# Nanobody changes at a helical face of a SiaC family protein

A phenylalanine sits beside a stretch of acidic side chains on the target, a bacterial SiaC family regulatory phosphoprotein domain-containing protein. The binder modelled against this mostly helical site is a nanobody (VHH). All structures and binding effects here are model predictions, and experiments might show something different.

Target sequence: MNNLSIEATKYTPRIHFQADKHHLIIEGESYPENTIAFYQEVFDWLETYLETYAEEPLTVRIKISYFNSSSSKALFDLFDMLDQSAEQGKKISVSWLYAEGDDIAQEYGEDFQMDLESLDFELIEFADGEA

Starting nanobody: DVQLVESGGGLVQPGGSLRLSCAASESIFRNRIMAWYRQGPGEQRELVAVILRGGHTDYADSVKGRFTISRDNAKNMVYLLMSNLRPEDTAVYYCNRPHREPWGQGTQVTVSS

Backbone model:
Amino acid sequence: MNNLSIEATKYTPRIHFQADKHHLIIEGESYPENTIAFYQEVFDWLETYLETYAEEPLTVRIKISYFNSSSSKALFDLFDMLDQSAEQGKKISVSWLYAEGDDIAQEYGEDFQMDLESLDFELIEFADGEA
Amino acid sequence: DVQLVESGGGLVQPGGSLRLSCAASESIFRNRIMAWYRQGPGEQRELVAVILRGGHTDYADSVKGRFTISRDNAKNMVYLLMSNLRPEDTAVYYCNRPHREPWGQGTQVTVSS
Repeated sequence: MNNLSIEATKYTPRIHFQADKHHLIIEGESYPENTIAFYQEVFDWLETYLETYAEEPLTVRIKISYFNSSSSKALFDLFDMLDQSAEQGKKISVSWLYAEGDDIAQEYGEDFQMDLESLDFELIEFADGEA
Repeated sequence: DVQLVESGGGLVQPGGSLRLSCAASESIFRNRIMAWYRQGPGEQRELVAVILRGGHTDYADSVKGRFTISRDNAKNMVYLLMSNLRPEDTAVYYCNRPHREPWGQGTQVTVSS
């Protein structure tokens, strides 16, 4: 299946999903005007990927510095989809990256993690400001 | 035991105030982000306000400046202080962790001229 690549904008994150490398990246800020429309393509791609590659290990990297409540719903649904796939035996590792001192991003990551049953979900603090 | 119990709703005139309360079991409340939602007649449930464990808050545009969410971590309580109420604020109000199930029964707020 084809890769999914969406460039970041002021209001939407970069999406870089590499099917053949089993590596997914979401990074940037997320407060789209139409969250459903933006994330529907992401969900459709992921559903197809998980059906196609049930056996291969998947790594996911999430680095979102700001997001609104509709985007937090989209992220919750994304992690729930991954958690269900992990419950069925797929190896999935999610890295939630947050900047040092970003207590909001840290708390959201912790809150997402608390309800996950099978998904490997790791919070990773990164140092701000490598110039 | 897992419980969410909303209270404090009622009938109020436009421009009035109400304070909603949410009692949550420790298993739901401890170290969690908490939120208030509302559902008007024939509408989908919508997020009204969110409060992080550390106290950061965020609000829907429709209620910003009129509503204040707060929490008491020692008592496992979440509150919604509603001021300058409008007829469009009429809804059943629910508290929960964001985007999670199950929901409580909610508390009815009716703003009637």

Numbering is sequential along each chain and follows no antibody scheme. Each mutant is compared with the parent, the best design up to that point.

At the start, the nanobody's CDR1 lies against target Tyr108, Asp111, Met114 and Asp115, and CDR2 covers target Ile104, Glu107 and Tyr108. CDR3 spans from target Ser72, Lys73 and the phenylalanine, Phe76, to the aspartates. Framework Leu47 rests against target Ser69.

## H56I

H56I, in CDR2, is predicted to bind worse than the starting design, which stays the parent. Isoleucine rests against target Ile104, as histidine does. Elsewhere, binder Leu52 loses its contact with target Tyr108, and binder His99 loses its hydrogen bond to the backbone of target Lys73. A hydrophobic partner looks suitable for Ile104, but its branched shape may disturb how the loops settle.

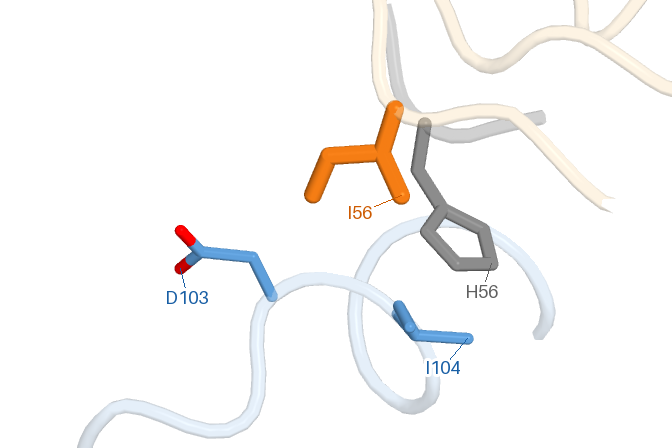
H56I beside target Asp103 and Ile104, with the old side chain in gray, the new one in orange and target residues in blue. Each close-up shows one of several predicted models, with close polar atoms joined by dashes; the text goes by what most predictions agree on, which may be fewer bonds.

## N31K

N31K, in CDR1, ranks higher and becomes the parent. Both asparagine and lysine only graze target Met114, and binder Ile33 loses its backbone hydrogen bond to target Asp111, so the contacts do not explain the gain. An added positive charge may suit this acidic surface even without a direct partner.

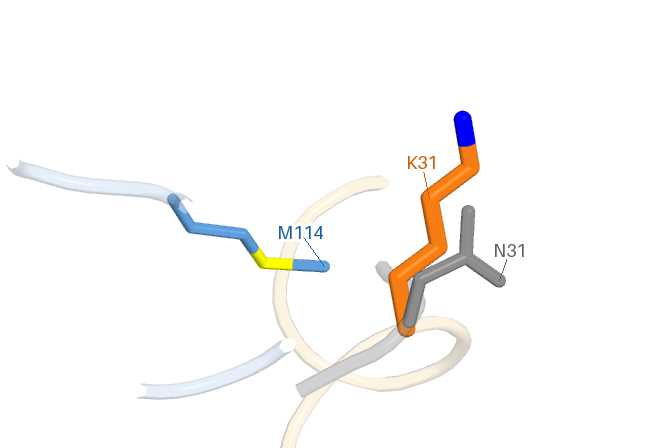
N31K shown with target Met114.

## R100D

R100D, in CDR3, is predicted to destabilize the complex severely and is dropped. In the parent, binder Arg100 lies against target Phe76, hydrogen-bonds to the backbone of Asp111 and forms salt bridges with Asp111 and Asp115. Aspartate holds no lasting contact, probably because it is short and repelled by those carboxylates.

The nanobody shifts, bringing its Val50 and Asp58 to target Ser69. Binder Gly54 loses its backbone hydrogen bond to target Glu107, and binder His99 leaves target Ser72.

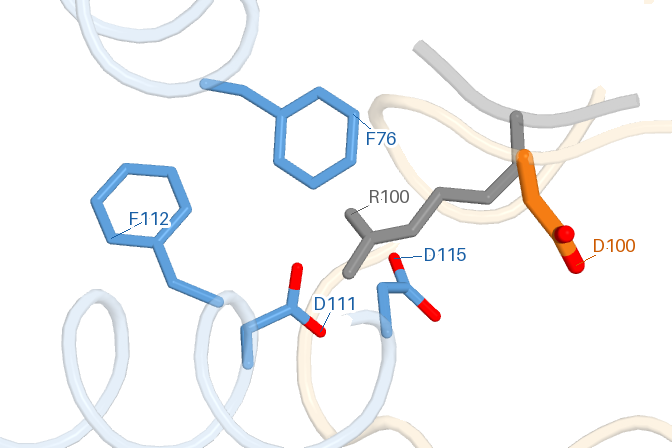
R100D among target Phe76, Asp111, Phe112 and Asp115.

## R32F

With R32F in CDR1, the model makes binding less likely, and the parent stands. Phenylalanine keeps the arginine's contact with target Met114 but cannot replace its salt bridge to Asp115. Binder Arg97 now pairs with target Asp111 and Asp115, apparently without making up the loss. Position 32 seems to benefit from offering charge as well as nonpolar surface.

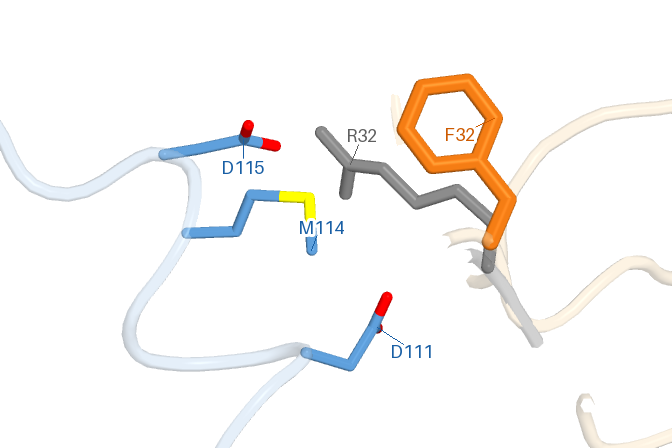
R32F beside target Asp111, Met114 and Asp115.

## R100L

The CDR3 mutant R100L ranks far lower and is set aside. Leucine keeps none of the arginine's contacts with target Phe76, Asp111 or Asp115. The binder moves, and although its Ile33 regains the backbone bond to target Asp111, its His99 loses target Ser72 and the bond to the Lys73 backbone. Since leucine is neutral, charge repulsion is not needed for a large loss here. Removing arginine's reach and polar tip appears to be enough.

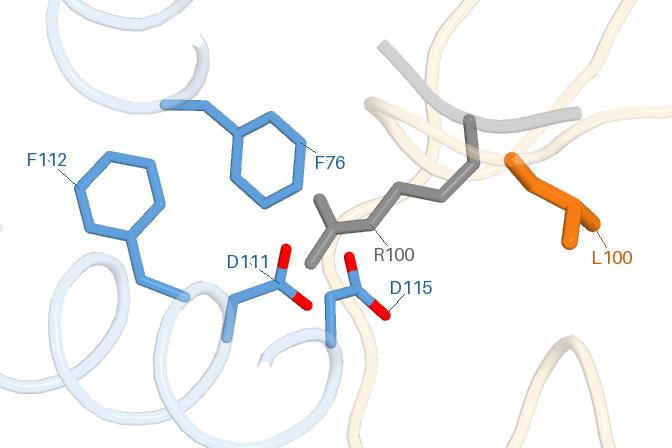
R100L with target Phe76, Asp111, Phe112 and Asp115.

## P98K

P98K, in CDR3, is predicted to bind worse and is not kept. The proline only brushes target Asp111, whereas lysine hydrogen-bonds to target Ser72. Binder Ile33 also recovers its backbone bond to target Asp111, and binder Arg100 settles against target Asp115. These added contacts do not account for the decline. One possible cost is placing a charge near the target's aromatic Phe76 and Tyr108.

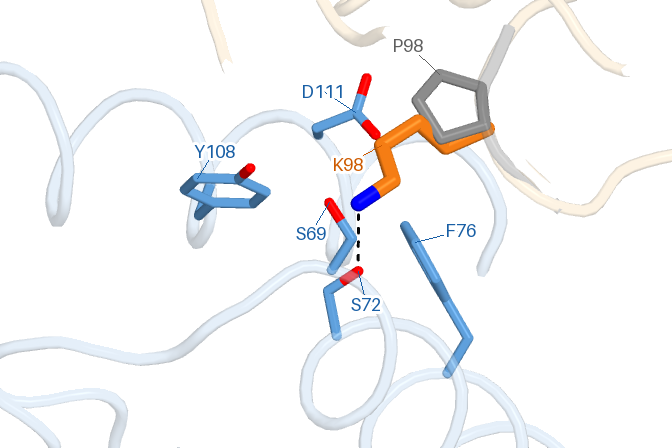
P98K amid target Ser69, Ser72, Phe76, Tyr108 and Asp111.

## R100H

R100H is predicted to destabilize the complex, so arginine stays in CDR3. Histidine still touches target Phe76 and hydrogen-bonds to Asp115, but the salt bridges and the bond to the Asp111 backbone are gone. Binder Ile33 regains its own bond to target Asp111. The loss is smaller than with aspartate or leucine, plausibly because a flat, polar ring does part of the guanidinium group's job.

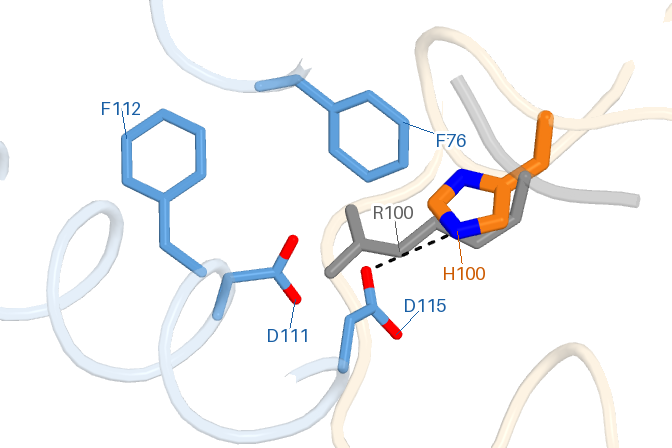
R100H near target Phe76, Asp111, Phe112 and Asp115.

## R53S

By the model, the CDR2 mutant R53S is far less likely to bind, and it is discarded. In this parent, binder Arg53 makes a backbone hydrogen bond to target Glu107 and a salt bridge with Glu110. The serine mutant cannot be placed reliably on the target, so its contacts are unknown. A small polar side chain may support the loop poorly.

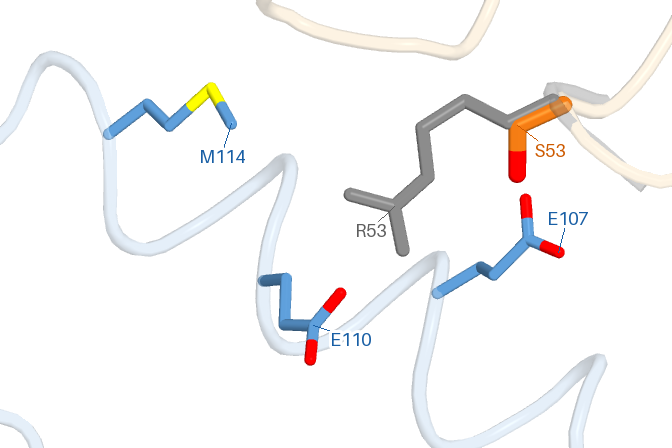
R53S laid onto the parent's pose, with target Glu107, Glu110 and Met114.

## L52Q

L52Q, in CDR2, ranks lower and leaves the parent in place. Binder Leu52 nestles among target Ile104, Glu107 and Tyr108. Glutamine keeps these neighbours and adds a hydrogen bond to the Ile104 backbone. Binder Lys31 also gains contact with target Met114, and binder Ile33 bonds to target Asp111 again. The likely penalty is taking an amide out of water and into a largely nonpolar spot, a cost that a new hydrogen bond need not repay.

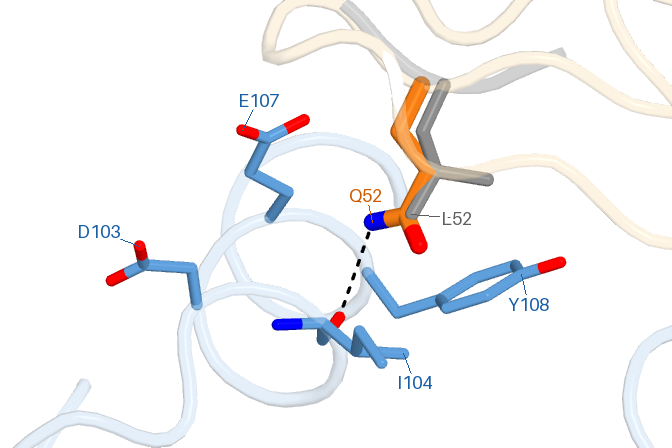
L52Q among target Asp103, Ile104, Glu107 and Tyr108.

## R53K

R53K is predicted to bind about as well as the parent, which is retained. Lysine reproduces the arginine's backbone hydrogen bond to target Glu107 and its salt bridge with Glu110, and also leans against Glu107. These long, positive side chains appear interchangeable at this point in CDR2.

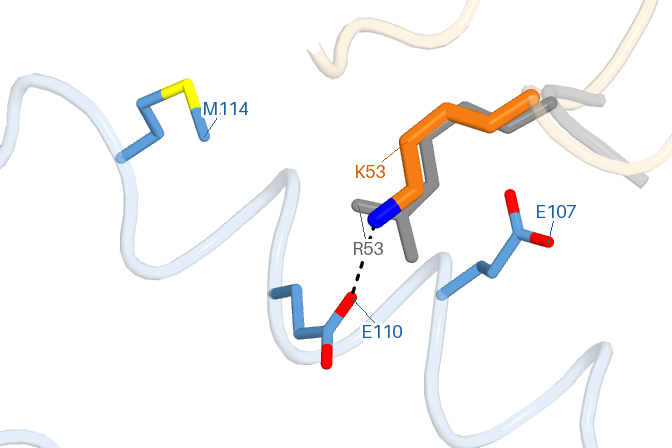
R53K beside target Glu107, Glu110 and Met114.

## L52M+R53Y

L52M+R53Y ranks far lower, and neither CDR2 change is carried forward. The mutant replaces both the leucine that fits against target Ile104, Glu107 and Tyr108 and the arginine that pairs with target Glu110. No dependable binding arrangement emerges. Either new shape could upset the loop, and this mutant alone cannot separate their effects.

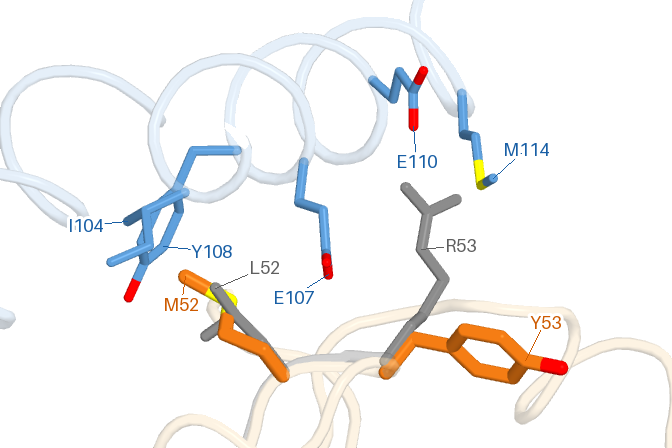
L52M+R53Y overlaid on the parent's pose, with target Ile104, Glu107, Tyr108, Glu110 and Met114.

## G54R+P98L

G54R+P98L is predicted to stabilize the complex, and both changes join N31K in the new parent. In CDR2, Gly54 offers only a backbone hydrogen bond to target Glu107. Arginine keeps that bond, lies along target Asp103 and Glu107, and forms a salt bridge with Glu107.

In CDR3, Leu98 reaches target Tyr108, where proline only skims Asp111. Binder Ile33 regains its backbone bond to target Asp111, and binder Arg100 presses against that residue too. A positive charge beside acids and a hydrocarbon beside an aromatic ring are both plausible gains, but neither change is tested alone, so neither takes the credit.

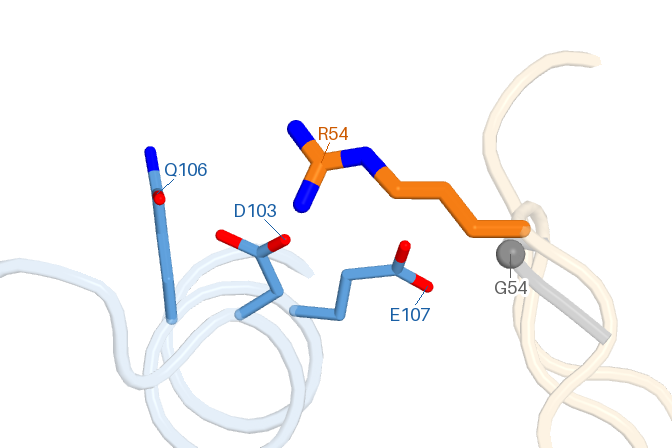
G54R with target Asp103, Gln106 and Glu107.

## H99Q

The model rates H99Q, in CDR3, less likely to bind, and histidine is kept. Binder His99 fits against target Ser72, Lys73 and Phe76, with hydrogen bonds to Ser72 and the Lys73 backbone. Glutamine retains only a contact with Lys73.

Binder Arg54 slips off target Asp103, and binder Arg100 loses close contact and its backbone-directed bond at target Asp111 while settling against Asp115. Binder Arg32 gains a salt bridge with target Asp111. The histidine ring seems to combine shape and hydrogen-bond geometry in a way that a flexible amide does not.

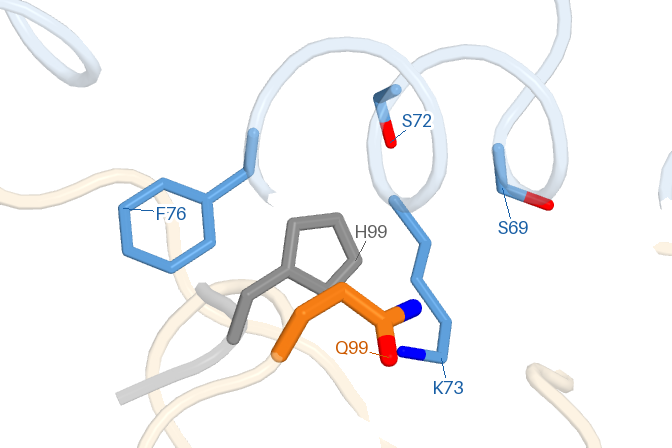
H99Q beside target Ser69, Ser72, Lys73 and Phe76.

## R53I

R53I ranks about level with the parent and is not adopted. In this parent, binder Arg53 makes the backbone hydrogen bond to target Glu107 but no salt bridge with Glu110. Isoleucine keeps the bond and adds contact with Glu107, while binder Arg100 eases away from target Asp111. Charge at position 53 looks dispensable, at least with an arginine next door in CDR2.

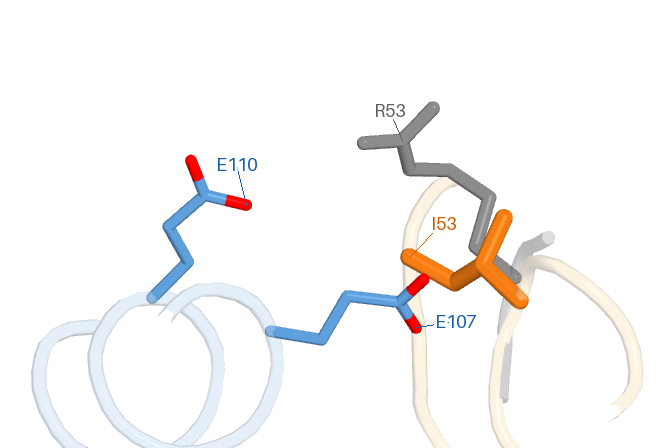
R53I near target Glu107 and Glu110.

## R53P

R53P is predicted to bind better and becomes the parent. Proline rests against target Glu107 but gives up the arginine's backbone hydrogen bond. Other close contacts also lapse: binder Arg54 with target Asp103, binder Leu98 with target Tyr108, and binder Arg100 with target Asp111.

The contacts therefore do not explain the improvement. Proline restricts the backbone and may hold CDR2 in a shape suited to binding. That would fit the tolerance of lysine and isoleucine and the poor showing of serine, if loop shape matters more than charge, although these mutants come from different parents.

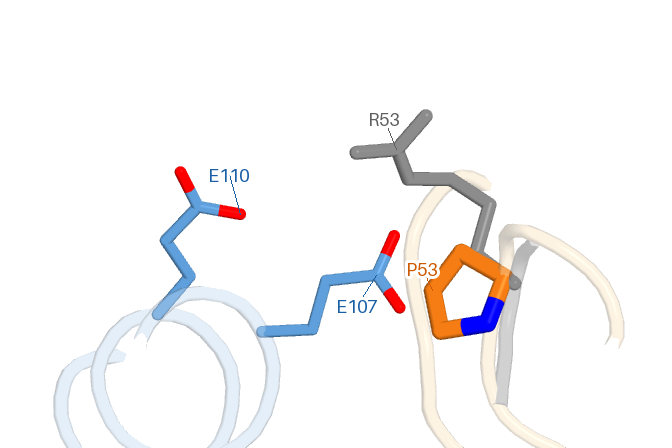
R53P with target Glu107 and Glu110.

## L52M

L52M on its own is predicted to destabilize the complex greatly, and the parent is unchanged. Leucine sits against target Ile104, Glu107 and Tyr108, whereas the methionine mutant has no trustworthy placement. Both residues are hydrophobic, which suggests that leucine's compact, branched shape matters. Glutamine lacks that shape too. L52M could thus account for the loss in L52M+R53Y, although the parent differs and the effect of tyrosine remains unknown.

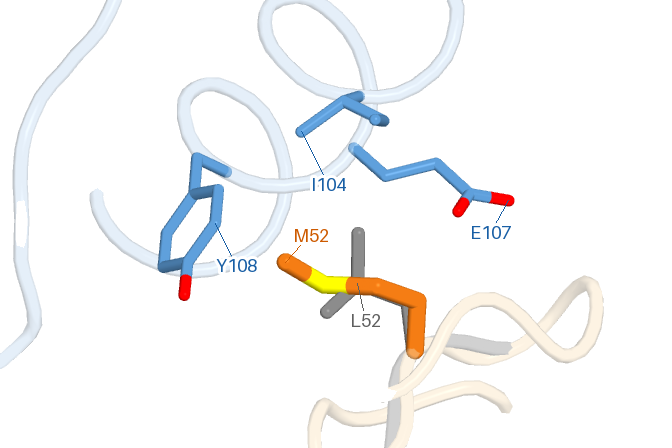
L52M superposed on the parent's pose, with target Ile104, Glu107 and Tyr108.

## I33Q

I33Q, in CDR1, ranks far below the parent and is dropped. Binder Ile33 lies against target Tyr108 and Asp111, and its backbone hydrogen-bonds to Asp111. With glutamine, the model finds no convincing complex. That backbone bond comes and goes in other mutants without tracking the outcome, so the nonpolar side chain against the tyrosine is probably the more important feature.

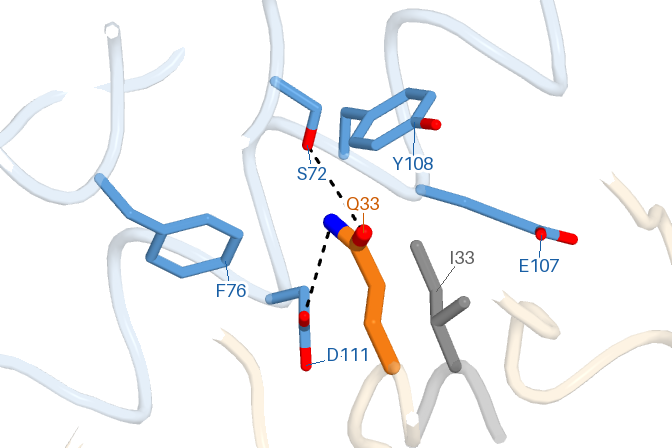
I33Q laid onto the parent's pose, with target Ser72, Phe76, Glu107, Tyr108 and Asp111.

## N31K+R53P+G54R+P98L

The best design overall carries N31K+R53P+G54R+P98L. It ranks far higher than the starting nanobody, and its interface is predicted with confidence. In this model, binder Arg54 forms salt bridges with both target Asp103 and Glu107.

Final nanobody: DVQLVESGGGLVQPGGSLRLSCAASESIFRKRIMAWYRQGPGEQRELVAVILPRGHTDYADSVKGRFTISRDNAKNMVYLLMSNLRPEDTAVYYCNRLHREPWGQGTQVTVSS

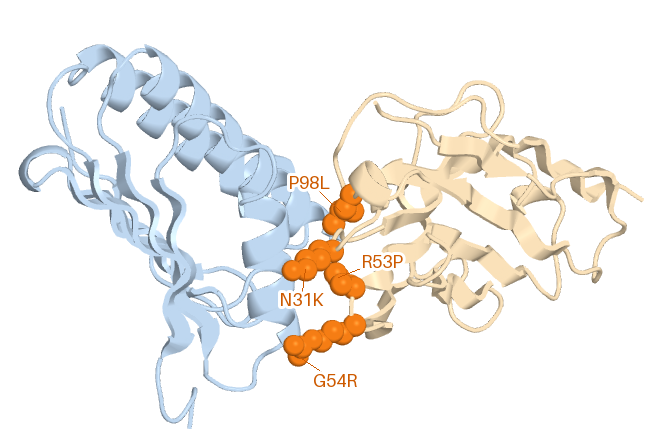
The whole final complex, with the target in pale blue, the binder in pale orange and the side chains that differ from the start as orange spheres.

## What this target wants from a binder

The predictions favor long, positive side chains facing the target's acids. Binder Arg100 serves target Asp111 and Asp115 while touching Phe76, and every replacement tried ranks lower. Binder Arg32 pairs with target Asp115 and covers Met114. Binder Arg54 meets target Asp103 and Glu107, though its benefit is seen only together with P98L. Lysine is favored at binder position 31 without a clear partner.

Among these charges, the predictions favor specific shapes: binder Leu52 against target Ile104 and Tyr108, binder Ile33 against target Tyr108, and binder His99 against target Ser72, Lys73 and Phe76. Histidine is preferred to isoleucine at binder position 56, and proline does best at 53, possibly by stiffening CDR2.

The changes to avoid in the binder are aspartate or leucine at 100, methionine at 52, serine at 53 and glutamine at 33, all with large predicted losses. Glutamine at 52 or 99, phenylalanine at 32, histidine at 100 and lysine at 98 cost less but are still disfavored, even where they add a hydrogen bond.